Researcher: The binder covers a surface made of a helix, a short strand and neighbouring loops on a DUF3168 domain-containing protein from Rikenellaceae.

The target sequence is: MIKDALIAVKTALQNVSALRYSGEDWGQLDYFRQVPVRFPCALVEVEQVTYSDNSRRCQQGVALLTVRIADNRIFNGSFQSPASEEEFAMYDLLQTIYATLQGLSGTTFSPLTRRNLIRVRRDDSIREFRMSFEFAFTDNDASSKR

The starting design, a 90-residue minibinder, is: SELFERVKEVFENMTVEQLFRVLDELAKRAKSEEEAQRKLEQAGLLYQLVGDPVAKDNEEAFFARAADYFDSEEELEELVDEVAELLAEQ

The predicted pose of the binder on its target:
């Protein structure tokens, strides 16, 4: 269910040709002086799952899947052009990722629906956005163990 | 293949903390910032791939994703050997 959704999302992101790196978020952007990814990149995690009971041994889950989307803007000199195709390319990338993931579904999870886009302020040259998607699933595995 | 199994042997049981130390050492030992960044990108990719639900058990998919990061299988093997050596020093 969660695993199936993660596989589907990671597989779909491999088809986004603008991405130079994509995969599971294990802190690539947070814990290193030199960041071990190529840019632009997309990092995926399921941040939260909220469960409710359908019955004593059957639950509904609603998951928040977050994609961290980043590029690295390195100034090479004393002056940067105010009109940059690279700046607009990031917003095109955000829209491509949205279009790739919105409505993505499988047999074990409901279609992904975008819920949020946040610009994350950083103190380095990395520009980061977080795009969050919601999906739902049913977990009956506790009823089958009897 | 032997190379695929070697990569998994070195990376699959590494914790994120061990990876931090390995990446720091790769950067310190590199002869330039460019070499350091290349090795960090390479090691970060291999760590990602050995844990990836698609690539970890599909050698063809694994090396297709790795191909853009390395000029040859020899370079890949040299990086893996360097990482293994750094892990052994911890």
């Amino acid at each position: 269910m969660i695993k199936d959704a993660l596989i589907a999302v990671k597989t779909a992101l491999q088809n986004v040709s603008a991405l130079r790196y994509s995969g599971e978020d294990w802190g690539q952007l947070d814990y290193f002086r030199q960041v071990p990814v190529r840019f632009p990149c997309a990092l995926v995690e399921v941040e939260q799952v909220t469960y409710s009971d359908n019955s004593r041994r059957c639950q509904q889950g609603v998951a928040l899947l977050t994609v961290r989307i980043a590029d690295n803007r390195i100034f090479n000199g004393s002056f940067q052009s105010p009109a940059s195709e690279e700046e607009f390319a990031m917003y095109d990338l955000l829209q491509t990722i949205y279009a790739t993931l919105q409505g993505l579904s499988g047999t074990t999870f409901s279609p992904l629906t975008r819920r949020n886009l946040i610009r994350v302020r950083r103190d380095d040259s990395i520009r980061e956005f977080r795009m969050s998607f919601e999906f739902a699933f049913t977990d009956n595995d506790a009823s089958s163990k009897r | 293949s032997e190379l695929f199994e070697r990569v998994k042997e070195v990376f699959e049981n590494m914790t994120v903390e061990q990876l931090f130390r390995v990446l720091d050492e790769l950067a310190k030992r590199a002869k330039s910032e460019e070499e350091a960044q290349r090795k960090l990108e390479q090691a970060g990719l291999l760590y990602q791939l050995v844990g990836d639900p698609v690539a970890k058990d599909n050698e063809e998919a694994f090396f297709a994703r790795a191909a853009d990061y390395f000029d040859s299988e020899e370079e890949l093997e040299e990086l893996v050997d360097e990482v293994a050596e750094l892990l052994a020093e911890q």

What does that surface offer?

Modeller: The target's helix presents Ile7, Lys10, Thr11 and Gln14, and its strand runs from Tyr21 to Glu24. Its loops carry the aromatic Trp26 and Tyr31, along with Gln34, Val35, Pro36 and Arg38. Every structure and effect on binding here is computed, not measured.

Researcher: What does p.Gln37Tyr do in the binder's helix 3?

Modeller: It is predicted to weaken binding severely. Gln37 hydrogen-bonds to the backbone of target Val35, whereas the mutant cannot be placed reliably on the target. A rigid ring may be unable to reproduce the bond made by a flexible amide.

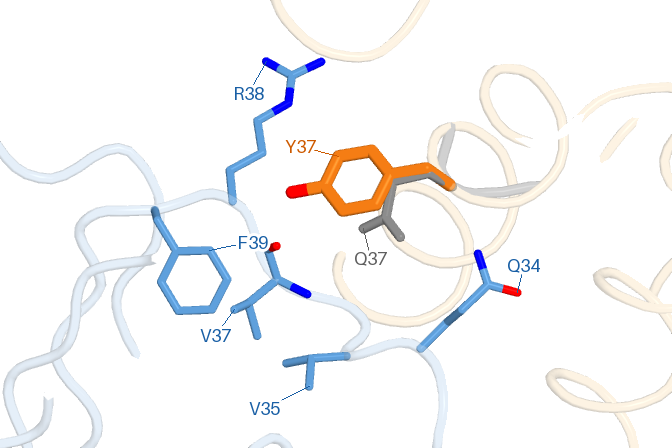
The p.Gln37Tyr mutant is overlaid on the earlier pose near target Gln34, Val35 and Arg38, with the old side chain gray, the new one orange and target residues blue. Each close-up shows one of several predicted models, with close polar atoms joined by dashes; the description keeps to bonds found in a majority of the models.

Researcher: And p.Glu33Tyr, in the same helix?

Modeller: Predicted binding is greatly reduced. Glu33 only grazes target Gln34, and the mutant has no dependable pose. So marginal a contact does not explain the loss.

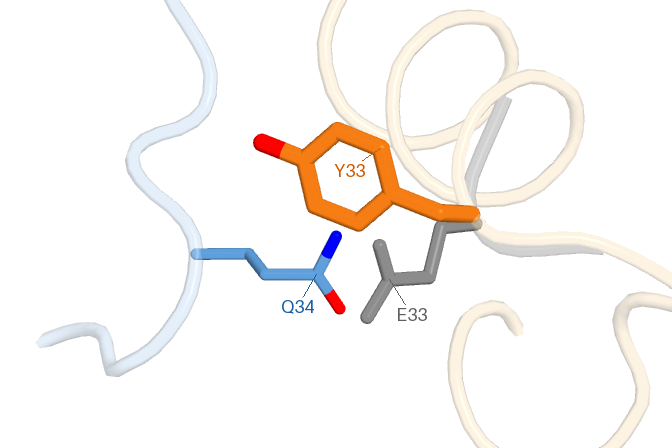
The p.Glu33Tyr mutant is overlaid on the earlier pose beside target Gln34.

Researcher: What about p.Gln48Asp, further along helix 3?

Modeller: It is predicted to boost binding, and becomes the best design so far. Gln48 hydrogen-bonds to target Tyr21, Trp26 and Gln28 and rests against Tyr21 and Gly23. The shorter Asp keeps just the packing on Tyr21. Elsewhere, binder Phe20 and Leu23 leave target Phe32, Leu23 and Asp24 engage target Tyr31, and binder Arg38 is no longer close to the like-charged target Arg38. A shorter side chain may let the whole binder settle better, outweighing the lost bonds.

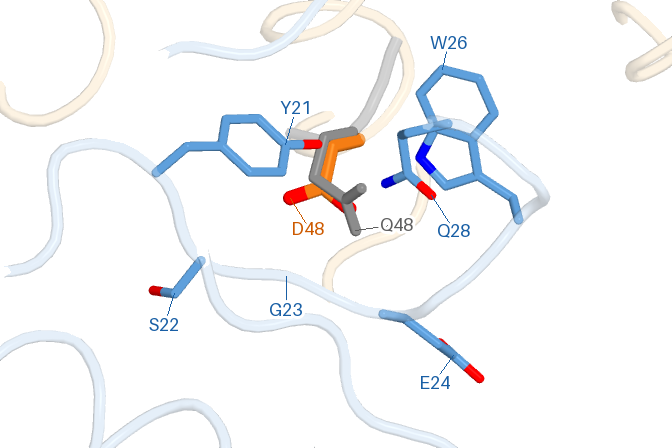
Mutation p.Gln48Asp is shown with target Tyr21, Gly23, Trp26 and Gln28.

Researcher: With Asp48 carried forward, how does p.Leu23Ile in helix 2 fare?

Modeller: Predicted binding is essentially unchanged, so Leu stays. Both side chains lie against target Pro36, but Ile exchanges Tyr31 for Phe32. Binder Leu19 and Phe20 also pick up Phe32, while Asp24 loses its bonds to Tyr31 and Val16 leaves target Trp26. These trades appear to cancel.

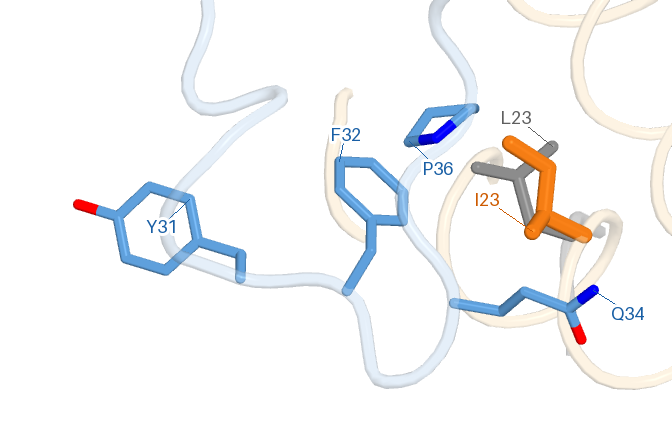
Mutation p.Leu23Ile is shown with target Tyr31, Phe32 and Pro36.

Researcher: What happens with p.Leu40Phe in helix 3?

Modeller: The mutant is predicted to bind worse. Leu40 sits against target Gln34 and Pro36, and Phe keeps both while adding Tyr31. Binder Val54 gains target Ile7, but Tyr69 loses its hydrogen bond to the backbone of target Arg20. Perhaps the ring is too bulky and nudges the binder out of position.

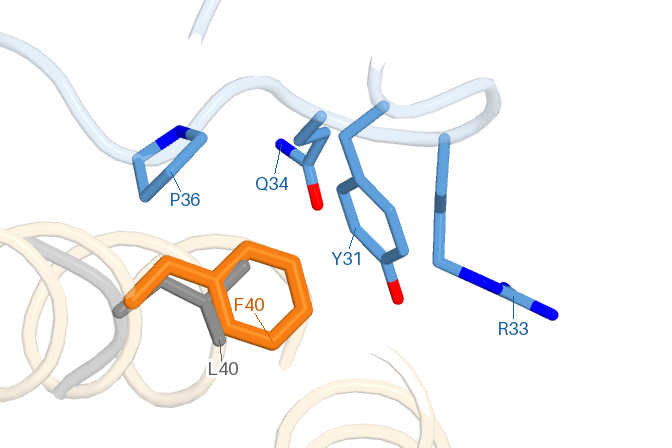
Mutation p.Leu40Phe is shown with target Tyr31, Gln34 and Pro36.

Researcher: Back at binder position 48, what does p.Asp48Trp do?

Modeller: It is predicted to diminish binding sharply. Asp48 nestles against target Tyr21, but with Trp no credible complex emerges. Since shortening Gln to Asp helps, there is probably little room beside the strand for a large indole.

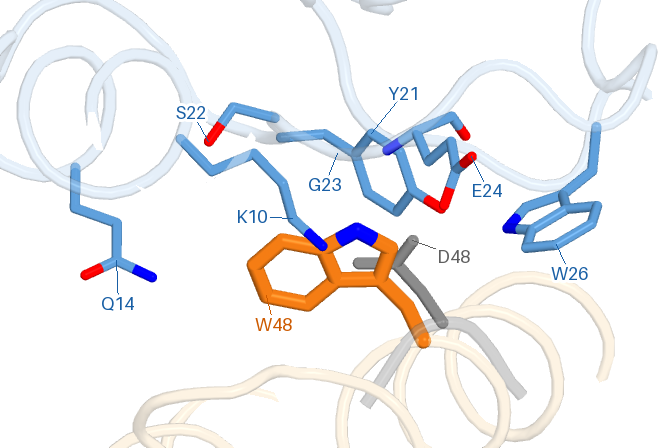
Mutation p.Asp48Trp is shown with target Tyr21, Gly23, Glu24 and Trp26.

Researcher: How about p.Phe20Met in helix 2 together with p.Glu41Lys in helix 3?

Modeller: The pair is predicted to weaken binding greatly. Phe20 contacts target Tyr31, and Glu41 packs against target Arg38 and forms a salt bridge with it. The mutant's placement is uncertain. Putting a positive Lys opposite an arginine is a plausible cause, though the two mutations cannot be separated here.

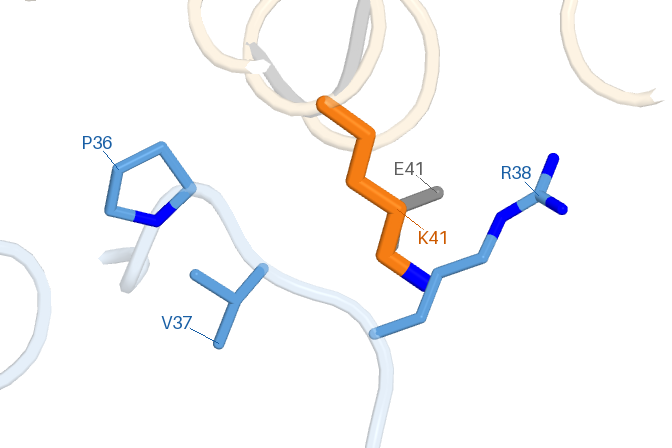
Mutation p.Glu41Lys is overlaid on the earlier pose near target Pro36, Val37 and Arg38.

Researcher: What is the effect of p.Tyr47Phe in helix 3?

Modeller: Predicted binding is about the same, and Tyr is kept. Either ring lies against target Trp26, although binder Val16 loses touch with that residue in the mutant. The hydroxyl seems to contribute little.

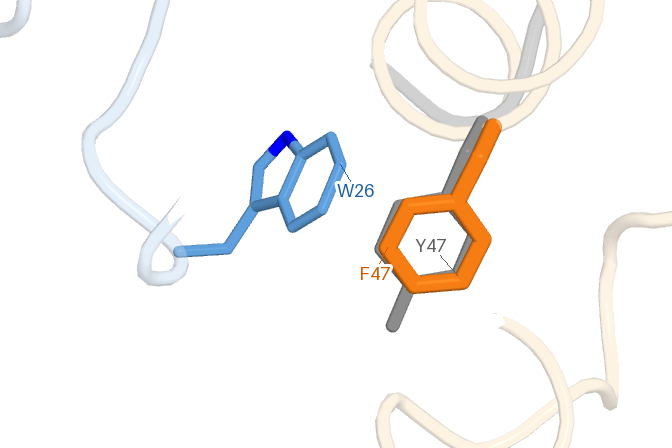
Mutation p.Tyr47Phe is shown with target Trp26.

Researcher: And p.Arg65Gln, in helix 4?

Modeller: Predicted binding hardly changes, so Arg remains. Arg65 hydrogen-bonds to target Gln14 and leans on it, whereas Gln only brushes it. Binder Val54 gains target Ile7, and Tyr69 loses its bond to the target Arg20 backbone. The link to Gln14 looks dispensable. Those last two shifts also occur with p.Leu40Phe, so they alone are unlikely to explain that mutant's loss.

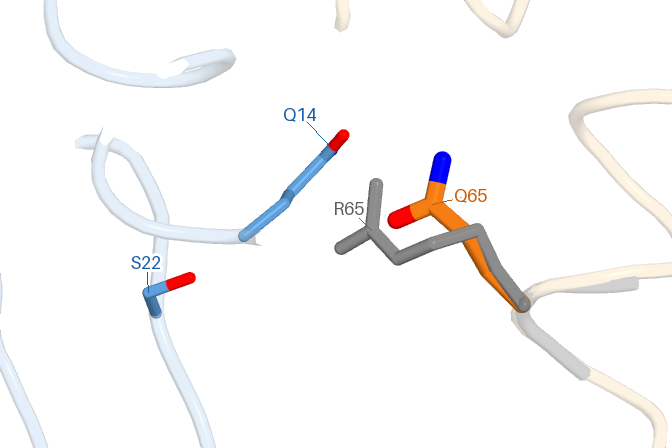
Mutation p.Arg65Gln is shown with target Gln14 and Ser22.

Researcher: What about p.Glu41Asp combined with p.Tyr69Ile in helix 4?

Modeller: This mutant is predicted to bind far worse. Glu41 and Tyr69 both flank target Arg38, and Tyr69 also bonds to the target Arg20 backbone. No trustworthy pose remains after the change. Asp keeps the charge but may fall short of the arginine, while Ile lacks both ring and hydroxyl. Either or both could be responsible.

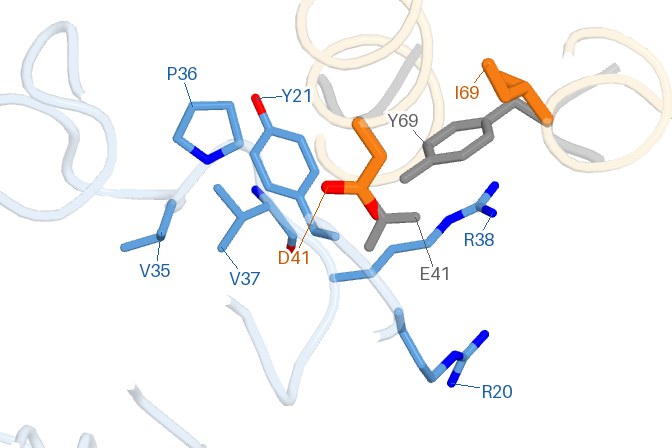
Mutations p.Glu41Asp and p.Tyr69Ile are shown with target Arg20, Val37 and Arg38.

Researcher: How does p.Leu19Met in helix 2 turn out?

Modeller: Predicted binding is improved, making this the best design so far. Met, like Leu, rests on target Trp26, and binder Phe20 now joins it there. Binder Asp24 gives up a hydrogen bond to target Tyr31 but retains the backbone one. The flexible, unbranched Met may fit the indole better and leave room for its neighbour.

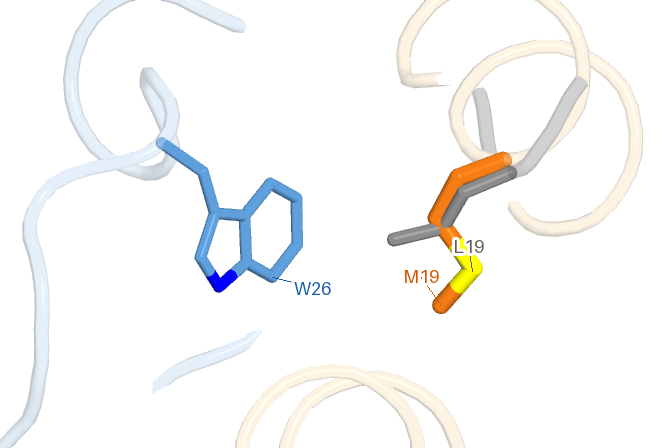
Mutation p.Leu19Met is shown with target Trp26.

Researcher: With Met19 added, what do p.Gln37His and p.Asp48Leu do together?

Modeller: They are predicted to diminish binding drastically. In the best design so far, Gln37 hydrogen-bonds to target Gln34 and the Val35 backbone, and Asp48 to the backbone of target Glu24. The mutant finds no convincing position. His may lack the reach of Gln, and the Leu side chain cannot hydrogen-bond, but neither can be blamed individually.

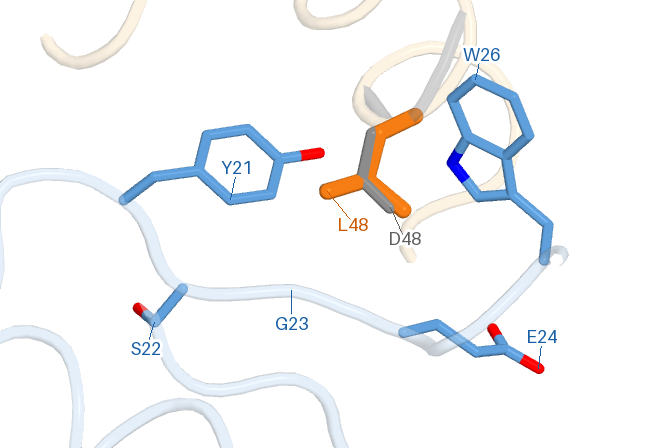
Mutation p.Asp48Leu is overlaid on the earlier pose near target Tyr21, Glu24 and Trp26.

Researcher: What about p.Gly44Ala in helix 3, with p.Val54Leu in the following loop?

Modeller: Together they are predicted to strengthen binding, and the mutant becomes the best design so far. Gly44 hardly reaches target Tyr21, Trp26 and Pro36, while Ala sets its methyl against Trp26 and Pro36. Val54 only skims target Ile7, while Leu lies against Lys10 and Thr11. Both seem to fill spare space, and Ala generally favors a helix more than Gly does. How the gain divides between them is unknown.

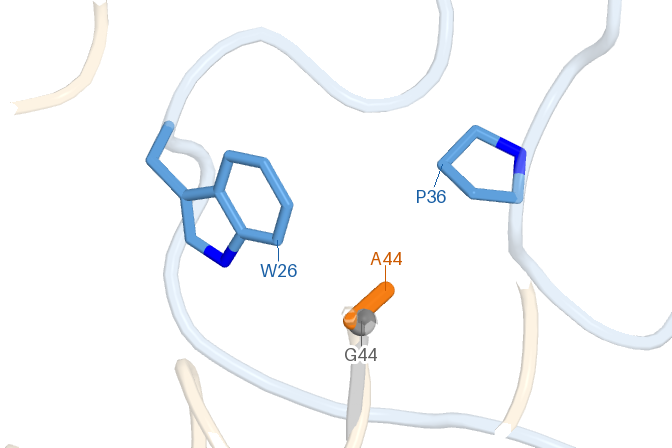
Mutation p.Gly44Ala is shown with target Trp26 and Pro36.

Researcher: Keeping both of those, what does p.Phe20Arg do?

Modeller: It leaves predicted binding much as it is, and Phe stays. Phe20 covers target Trp26, Gly27 and Tyr31, whereas Arg moves to Phe32. Binder Asp48 gains a hydrogen bond to target Trp26, and Leu54 loses target Thr11. Arginine can lie flat against aromatic rings, which may compensate. This tolerance casts more suspicion on Lys41 in the earlier pair, without settling the matter.

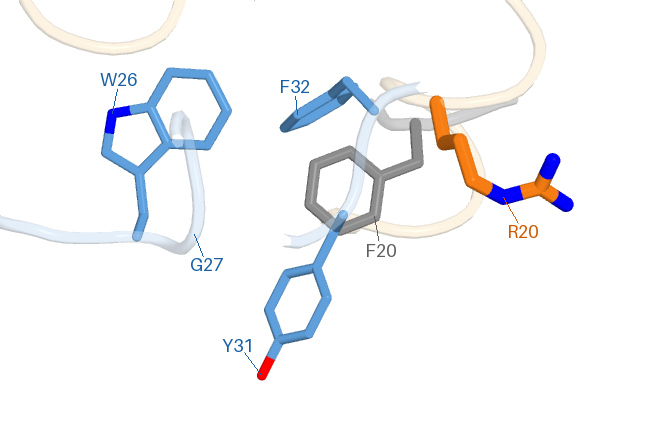
Mutation p.Phe20Arg is shown with target Trp26, Gly27, Tyr31 and Phe32.

Researcher: And p.Tyr47Leu?

Modeller: Predicted binding is much reduced. Tyr47 lies against target Trp26, but Leu makes no lasting contact with the target, and binder Leu23 also loses target Pro36. Since Phe is tolerated here, the position seems to need the reach and flat face of an aromatic ring, and being hydrophobic is not enough.

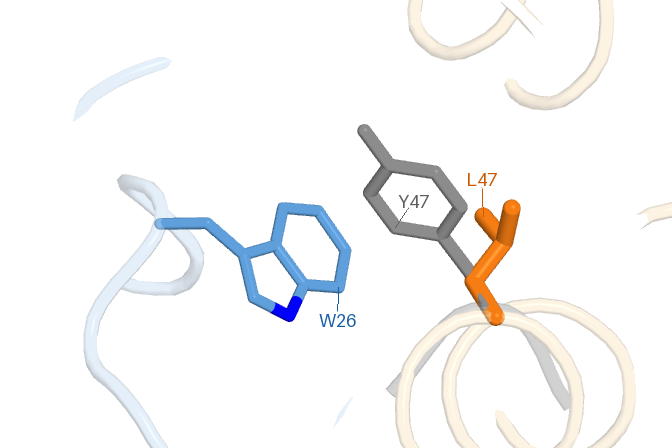
Mutation p.Tyr47Leu is shown with target Trp26.

Researcher: What happens with p.Leu54Trp plus p.Asp68Glu in helix 4?

Modeller: The combination is predicted to weaken binding substantially. Trp54 abandons target Lys10 and Thr11 for Gln14, and binder Asp52 loses its salt bridge to Lys10. Glu68 keeps the backbone hydrogen bond with target Arg38 but loses the salt bridge that Asp makes. New bonds from binder Asp48 to target Trp26 and from Tyr69 to the target Arg20 backbone do not make up for this. Both replacements may be too long for their sites, though their effects are not separated.

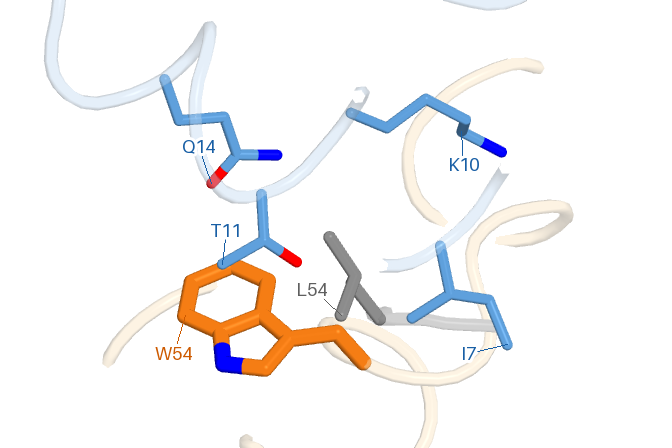
Mutation p.Leu54Trp is shown with target Lys10, Thr11 and Gln14.

Researcher: How does p.Leu23Phe fare?

Modeller: It is predicted to bind worse. Phe keeps target Pro36 and swaps Tyr31 for Phe32. Ile makes the same swap at no apparent cost, so the contacts alone do not explain the drop. The ring's extra bulk is a possible reason.

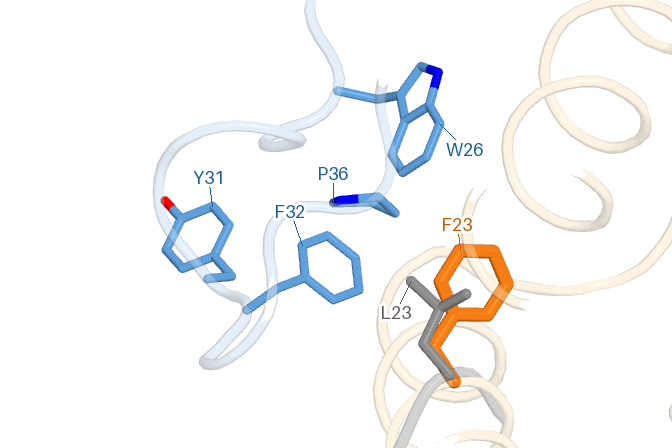
Mutation p.Leu23Phe is shown with target Tyr31, Phe32 and Pro36.

Researcher: Which design comes out best overall?

Modeller: The one carrying p.Leu19Met, p.Gly44Ala, p.Gln48Asp and p.Val54Leu. It is predicted to bind far better than the starting design, and its interface is modelled with confidence.

Its sequence is: SELFERVKEVFENMTVEQMFRVLDELAKRAKSEEEAQRKLEQAALLYDLVGDPLAKDNEEAFFARAADYFDSEEELEELVDEVAELLAEQ

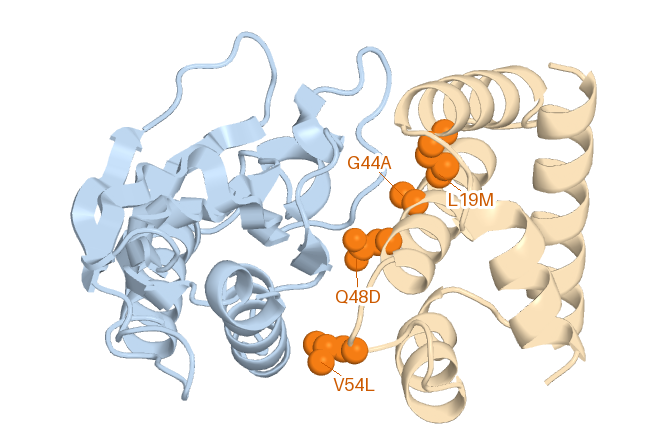
The final complex has the target in pale blue and the binder in pale orange, with side chains that differ from the start as orange spheres.

Researcher: So what does this target want from a binder?

Modeller: The predictions favor snug nonpolar packing around target Trp26, Tyr31 and Pro36. On the binder, that means Met at 19, an aromatic ring at 47, Leu or Ile at 23, and Leu at 40. Ala at 44 and Leu at 54, the latter facing the target's helix, are favored as a pair. Phe20 joins the packing, though Arg is tolerated there.

Around that core, they favor Gln37 bonding to the target's loop and a short, polar Asp48 beside its strand. Target Arg38 is met by binder Glu41 and Asp68, with Tyr69 alongside, although the evidence for those comes only from paired mutations. Binder Arg65 appears replaceable.

The predictions argue against Leu at 47 and against aromatic rings at 23, 33, 37, 40 and 48. Less certainly, they also discourage Trp at 54 and changing the charge or length of the acidic side chains facing target Arg38.